# Designing a minibinder for a DinB-like protein

The starting design, a 92-residue minibinder, lays its second strand along a strand of the target, a DinB-like domain-containing protein from a Parcubacteria group bacterium. The binder's first helix and nearby loops add contacts on either side.

Target: MFNEFNFIHPKMSEKDMKSFGFWEDKDSAWHIEDVWCMAHIMHLAGVFPSVGIARKNGWNKPISNGFSEFTVGKGKKKVFILNNFA

Starting design: GPPTRIVTPPPNAPLPRGPPKDDDGDYELTIRQRVPKDYPLDPYQILREFGLNVTVPIGERVILIYGNVKVEIEVKEDKNENIEVIIIITKQ

Folding the sequences together gives this model.
Amino acid sequence: MFNEFNFIHPKMSEKDMKSFGFWEDKDSAWHIEDVWCMAHIMHLAGVFPSVGIARKNGWNKPISNGFSEFTVGKGKKKVFILNNFA
Amino acid sequence: GPPTRIVTPPPNAPLPRGPPKDDDGDYELTIRQRVPKDYPLDPYQILREFGLNVTVPIGERVILIYGNVKVEIEVKEDKNENIEVIIIITKQ
């Protein structure tokens, strides 16, 4: 298991969690909060030491919808996001 | 591989968003998004989120060269009828 971080919208359907492979990890994943942006995600995943630094580095943007995987930096941090499809 | 075209944007084109600004030139960001074909999410929205103003038809690949920043974009349909968008941003 590499450095992998899972983020799930708290109201994601059981069907979508199973379809995208989040069902078995749903209780250990971070639950996305309404006030978060991508900078919060990247800070929690350890890509940046703070939300503020992550914002300054181009991550001050809404959390991507749908199923997304980000592989970031030399450390190859993997961030999996299952967010709203609508 | 898939049909690929290479584009060199004009010198004044905005740089793509998302890469860390302070890395020393060997940094890579890979984005993979999958959207079921009939879901109401626009599979191309991820490009706009990262400032990429380019059309990439399904089954095709585009390479954008912004000086020392390269962006590779591929859009494809997978076996499960998802539209997959793959974006690789490297700074050299």

All structures, and all verdicts on binding, come from computation rather than measurement. Each variant carries replacements in the binder and is compared with the reference, the best design so far.

## Variant 1

Problem: Loop residue Pro20 rests on target Phe48, strand residue Gln33 hydrogen-bonds to the backbone of target Asn65, and helix residue Phe50 packs against target Trp59 and Phe70. How does a variant combining Pro20Ala, Gln33Met and Phe50Asp compare with the starting design?

Solution: It fares worse; predicted binding drops. The binder shifts, Ala20 has no steady contact, Met33 meets target Ser68, and Asp50 forms a salt bridge with target Lys61. Lost aromatic packing may outweigh that bridge, but no replacement is isolated.

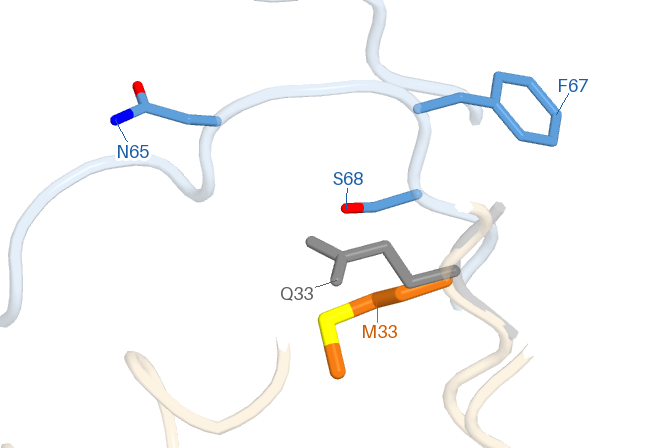
Gln33Met near target Asn65, Phe67 and Ser68, with the old side chain gray, the new one orange and the target blue. In every panel, a dashed line is a polar contact in that particular model; the text goes by what most predictions agree on, which may be fewer bonds.

## Variant 2

Problem: Phe50 lies against the rings of target Trp59 and Phe70. What is the verdict on Phe50Arg alone?

Solution: Unfavorable: much weaker predicted binding. Arg50 keeps Trp59 but loses Phe70, probably because a flexible, charged chain suits this aromatic patch poorly.

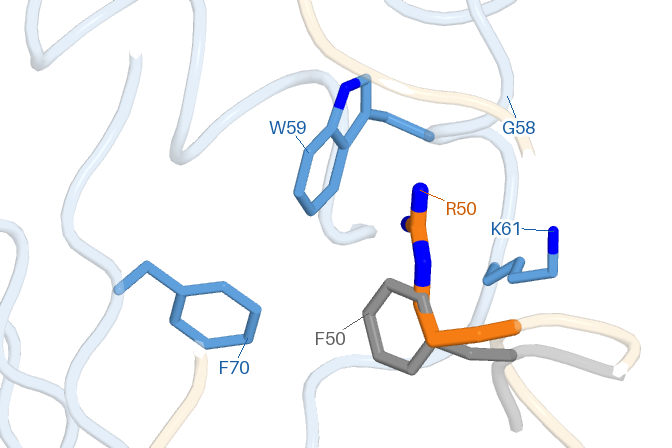
Phe50Arg near target Trp59, Lys61 and Phe70.

## Variant 3

Problem: In the helix, Glu49 hydrogen-bonds to target Ser64 and, through its backbone, to target Lys61. Which way does binding move with Glu49Gln?

Solution: Upward, by prediction, and this becomes the reference. Gln49 bonds to and packs against Ser64, and gains a bond to the backbone of target Pro62. Its amide can donate a hydrogen bond where a carboxylate cannot, which likely helps. Binder Pro16 and Arg17 also gain contacts around target Asn57 and Trp59.

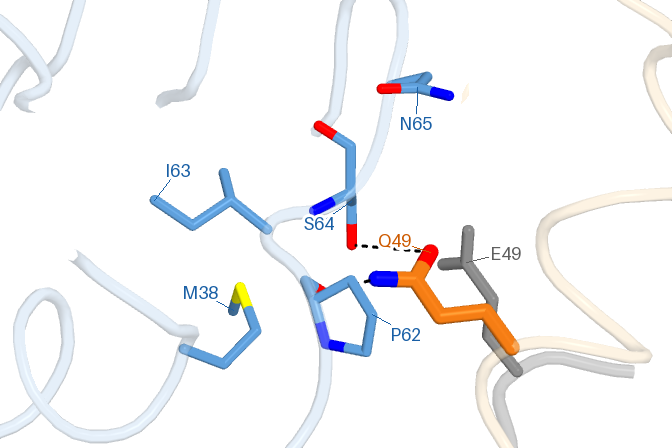
Glu49Gln near target Pro62 and Ser64.

## Variant 4

Problem: Loop residue Leu41 packs against target Asn65 and Phe85 and shares a backbone hydrogen bond with the latter. Is Leu41Ile favorable or unfavorable?

Solution: Unfavorable, as modelled. Ile41 keeps only Asn65. Branching nearer the backbone may spoil the fit against Phe85.

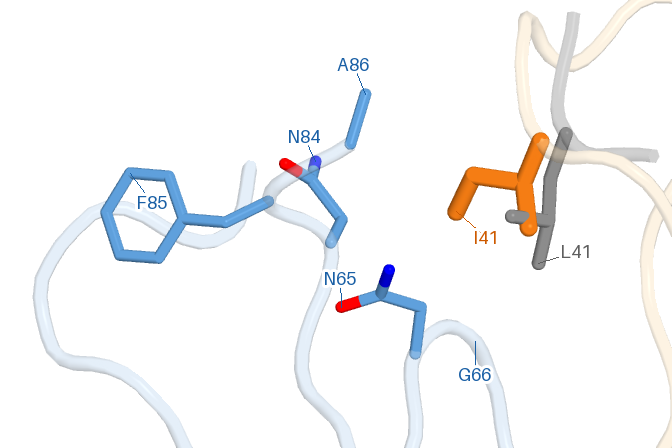
Leu41Ile near target Asn65 and Phe85.

## Variant 5

Problem: Pro36, in the second strand, rests on target Phe20. Does the Pro36Tyr variant hold the target more or less tightly than the reference?

Solution: Less tightly; computed binding falls. Tyr36 still packs on Phe20, so local contacts explain little, though the distant contacts of binder Pro16 and Arg17 disappear.

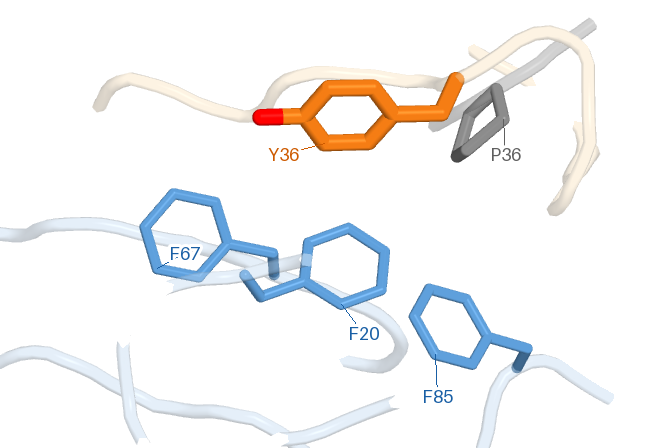
Pro36Tyr near target Phe20, Phe67 and Phe85.

## Variant 6

Problem: Loop residue Pro19 sits against target Val47 and Phe48. What is the verdict on Pro19Val?

Solution: Unfavorable: far weaker predicted binding. Val19 only grazes target Asn57, and binder Pro16 and Arg17 let go. The loop seems to lose its seating without finding another.

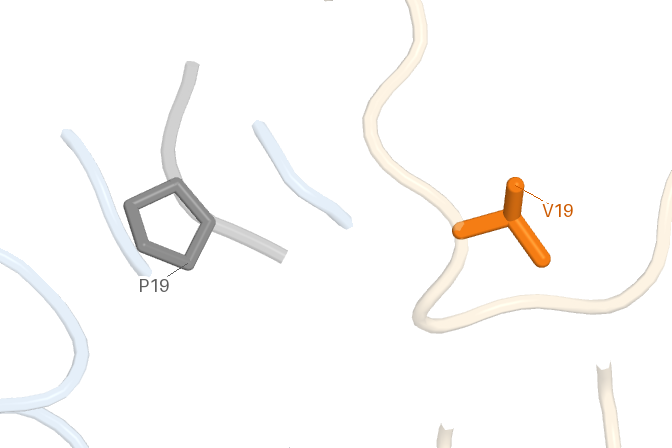
Pro19Val, with the old binder laid onto the new pose and no target residue near enough to draw.

## Variant 7

Problem: Leu41 touches target Asn65 and Phe85. Where does Leu41His take binding?

Solution: Downward, in the model. His41 merely brushes Phe85 and loses the backbone bond. As with isoleucine, a different shape appears to fit less well than leucine.

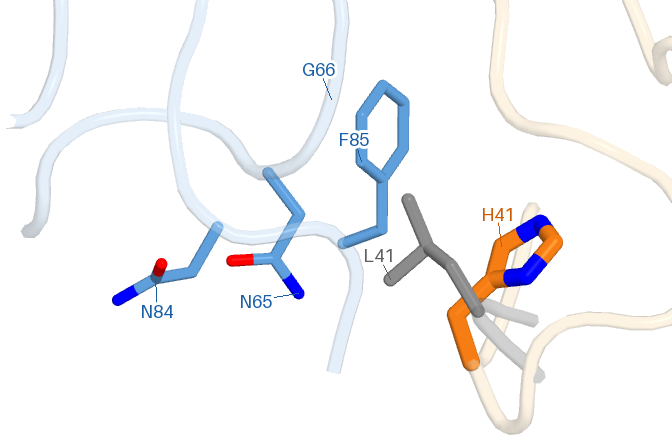
Leu41His near target Asn65 and Phe85.

## Variant 8

Problem: Loop residue Asp22 has no steady contact, and strand residue Val35 grazes target Phe85. Loop residue Tyr39 packs on Phe85 and on target Asp16, to which it hydrogen-bonds. Are Asp22His, Val35Gly and Tyr39Arg favorable or unfavorable together?

Solution: They are predicted to be strongly unfavorable. The binder shifts, His22 and Gly35 make only glancing contacts, and Arg39 forms a salt bridge with Asp16 but leaves Phe85. Glycine may also loosen the strand; the causes cannot be separated.

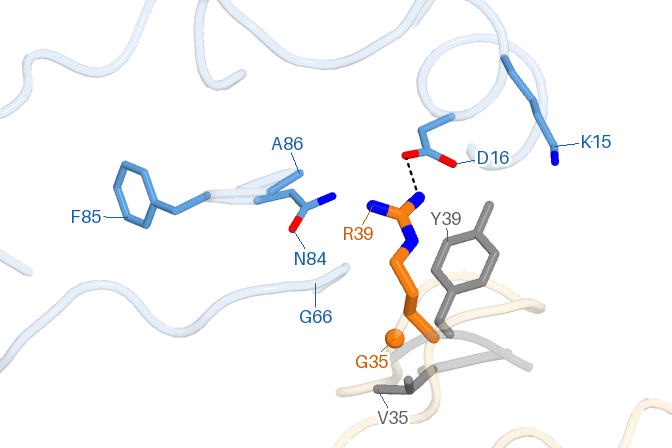
Tyr39Arg and Val35Gly near target Asp16 and Phe85.

## Variant 9

Problem: Strand residue Arg32 pairs backbones with target Glu69, loop residue Pro40 rests on target Ala86, and helix residue Ile46 skims target Ser64. Do Arg32His, Pro40Tyr and Ile46Ser improve or worsen binding?

Solution: Predicted binding drops sharply. His32 keeps the pairing, Tyr40 only brushes target Phe85, and Ser46 has no steady partner. Lost packing around the loop and helix may contribute.

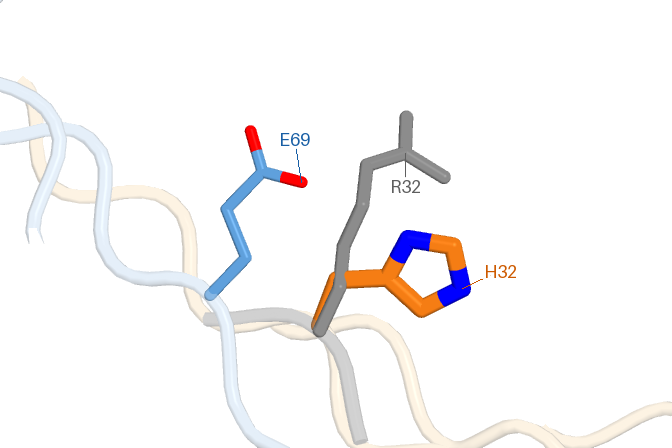
Arg32His beside target Glu69.

## Variant 10

Problem: Strand residue Ile31 packs on target Phe70, Tyr39 on target Asp16 and Phe85, and Gln49 bonds to target Pro62 and Ser64. What is the verdict on Ile31Leu, Tyr39Val and Gln49Asn?

Solution: Unfavorable: much weaker computed binding. Leu31 keeps Phe70, but Val39 hardly reaches Phe85, and Asn49 has only a backbone bond to target Lys61. Both shortened side chains plausibly contribute.

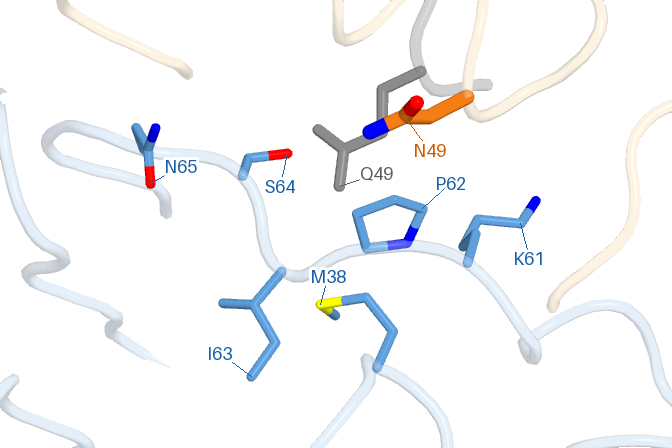
Gln49Asn near target Lys61, Pro62 and Ser64.

## Variant 11

Problem: Pro19 packs on target Val47 and Phe48, Gln33 now only skims target Asn65, Phe67 and Ser68, and Tyr39 holds target Asp16 and Phe85. Which way does binding move with Pro19Phe, Gln33Asn and Tyr39Lys?

Solution: Upward, by prediction, giving a new reference. The binder shifts, and Asn33 hydrogen-bonds to Ser68 and the backbone of Asn65. Lys39 keeps only Phe85. Phe19 makes little contact, but binder Gly18, Pro20 and Lys21 engage target Lys61, Trp59 and Asn57 respectively. The new bonds and reseated loop may both help, though no single replacement can be credited.

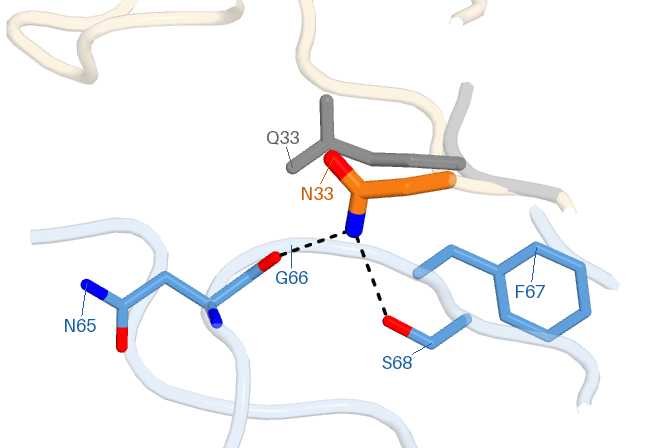
Gln33Asn near target Asn65 and Ser68.

## Variant 12

Problem: Arg32 both pairs backbones with target Glu69 and packs against it. Is Arg32Trp favorable or unfavorable?

Solution: Neither; it looks neutral in the model, and the reference stays. Trp32 loses the packing but keeps the backbone bond, which is probably what matters here.

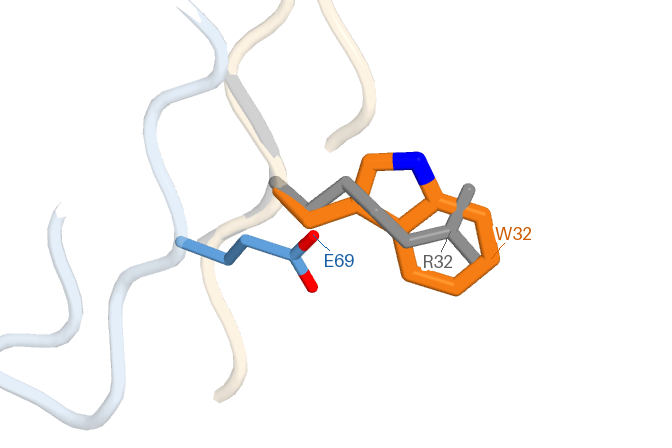
Arg32Trp beside target Glu69.

## Variant 13

Problem: Strand residue Leu29 packs on target Trp59 and Val72, Arg32 lies along target Glu69, and Ile46 skims target Ser64. Does a variant with Leu29Ala, Arg32Val and Ile46Val gain or lose ground against the reference?

Solution: Neither; predicted binding is about the same. Ala29 only grazes target Thr71, Val32 keeps the pairing, and Val46 loses touch. New hydrogen bonds, from binder Asn33 to the backbone of target Phe67 and from binder Leu41 to that of target Phe85, may compensate.

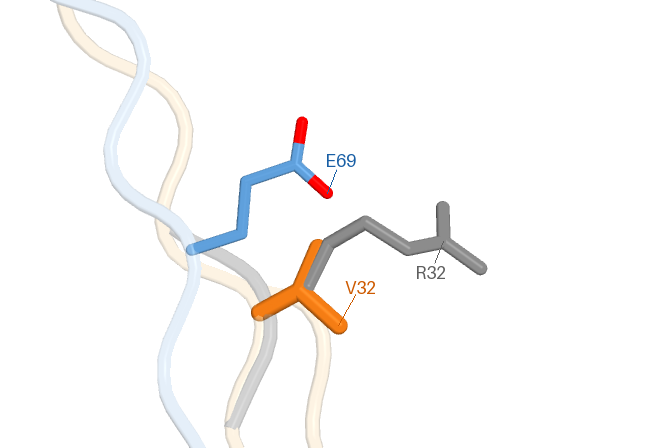
Arg32Val beside target Glu69.

## Variant 14

Problem: Pro20 and Leu29 both touch target Trp59, while Phe50 packs on target Trp59, Lys61 and Phe70. What is the verdict on Pro20Asp, Leu29Ala and Phe50Tyr?

Solution: Unfavorable: weaker predicted binding. Tyr50 keeps all its partners, but Asp20 and Ala29 leave Trp59, and binder Gly18 and Lys21 lose backbone bonds. Since Leu29Ala was tolerated in another combination, the disturbed loop is a plausible cause.

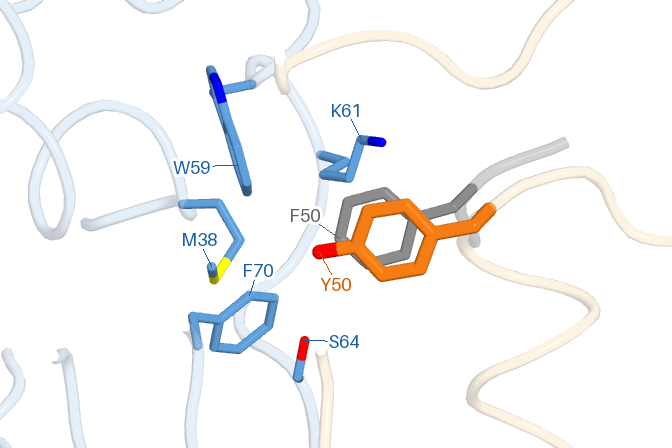
Phe50Tyr near target Trp59, Lys61 and Phe70.

## Variant 15

Problem: Phe19 brushes target Asn57 and Gly58, strand residue Arg34 packs on target Phe20 and Phe67, and Phe50 covers target Trp59, Lys61 and Phe70. Where do Phe19Tyr, Arg34Trp and Phe50Leu take binding?

Solution: Downward, as computed. Tyr19 still brushes Asn57 and Trp34 keeps the old contacts, but Leu50 only grazes Lys61. Losing that aromatic ring may be costly, although binder Gly18, Pro20 and Lys21 lose contacts too.

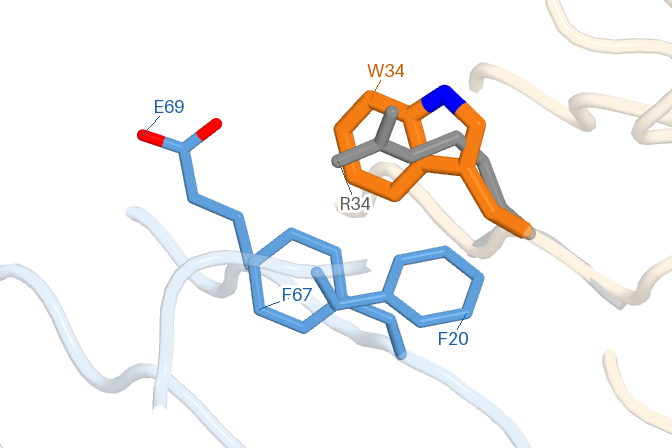
Arg34Trp near target Phe20 and Phe67.

## Variant 16

Problem: Asp22 now rests against target Gly73. Is Asp22Leu favorable or unfavorable?

Solution: Neither; the prediction is neutral. Leu22 packs on target Val72 instead, while binder Asp23 leaves target Val47, apparently an even trade.

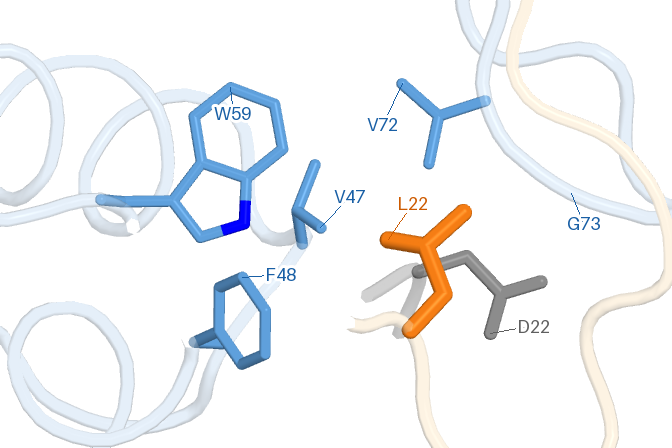
Asp22Leu near target Val47, Val72 and Gly73.

## What the target wants

The best design is variant 11, carrying Pro19Phe, Gln33Asn, Tyr39Lys and Glu49Gln. It is predicted to bind far better than the start, with a confidently modelled interface.

Final design: GPPTRIVTPPPNAPLPRGFPKDDDGDYELTIRNRVPKDKPLDPYQILRQFGLNVTVPIGERVILIYGNVKVEIEVKEDKNENIEVIIIITKQ

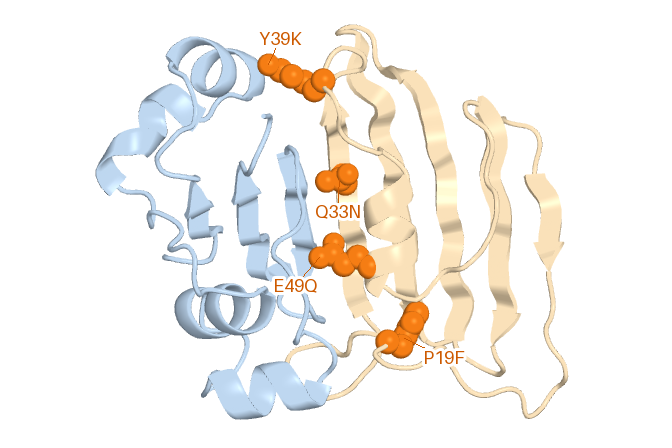
The final complex, with the target pale blue, the binder pale orange and changed side chains as orange spheres.

The predictions favor backbone pairing from binder positions 28, 30, 32 and 34 to target Gly73, Thr71, Glu69 and Phe67, with latitude in the side chain at 32. They favor phenylalanine at 50 against target Trp59 and Phe70, beside binder Ile31, and glutamine at 49 to reach target Pro62 and Ser64. Asparagine at 33 supplies further hydrogen bonds, though it was tested only in combination.

Near target Phe20 and Phe85, they favor proline at binder position 36, leucine at 41 and a side chain at 39 that packs on Phe85. Binder residues 18 to 21 are best kept seated along target Asn57, Trp59 and Lys61. The predictions argue against charge at 50, valine at 19 and reshaping Leu41, and give no support to trading aromatic packing for a salt bridge.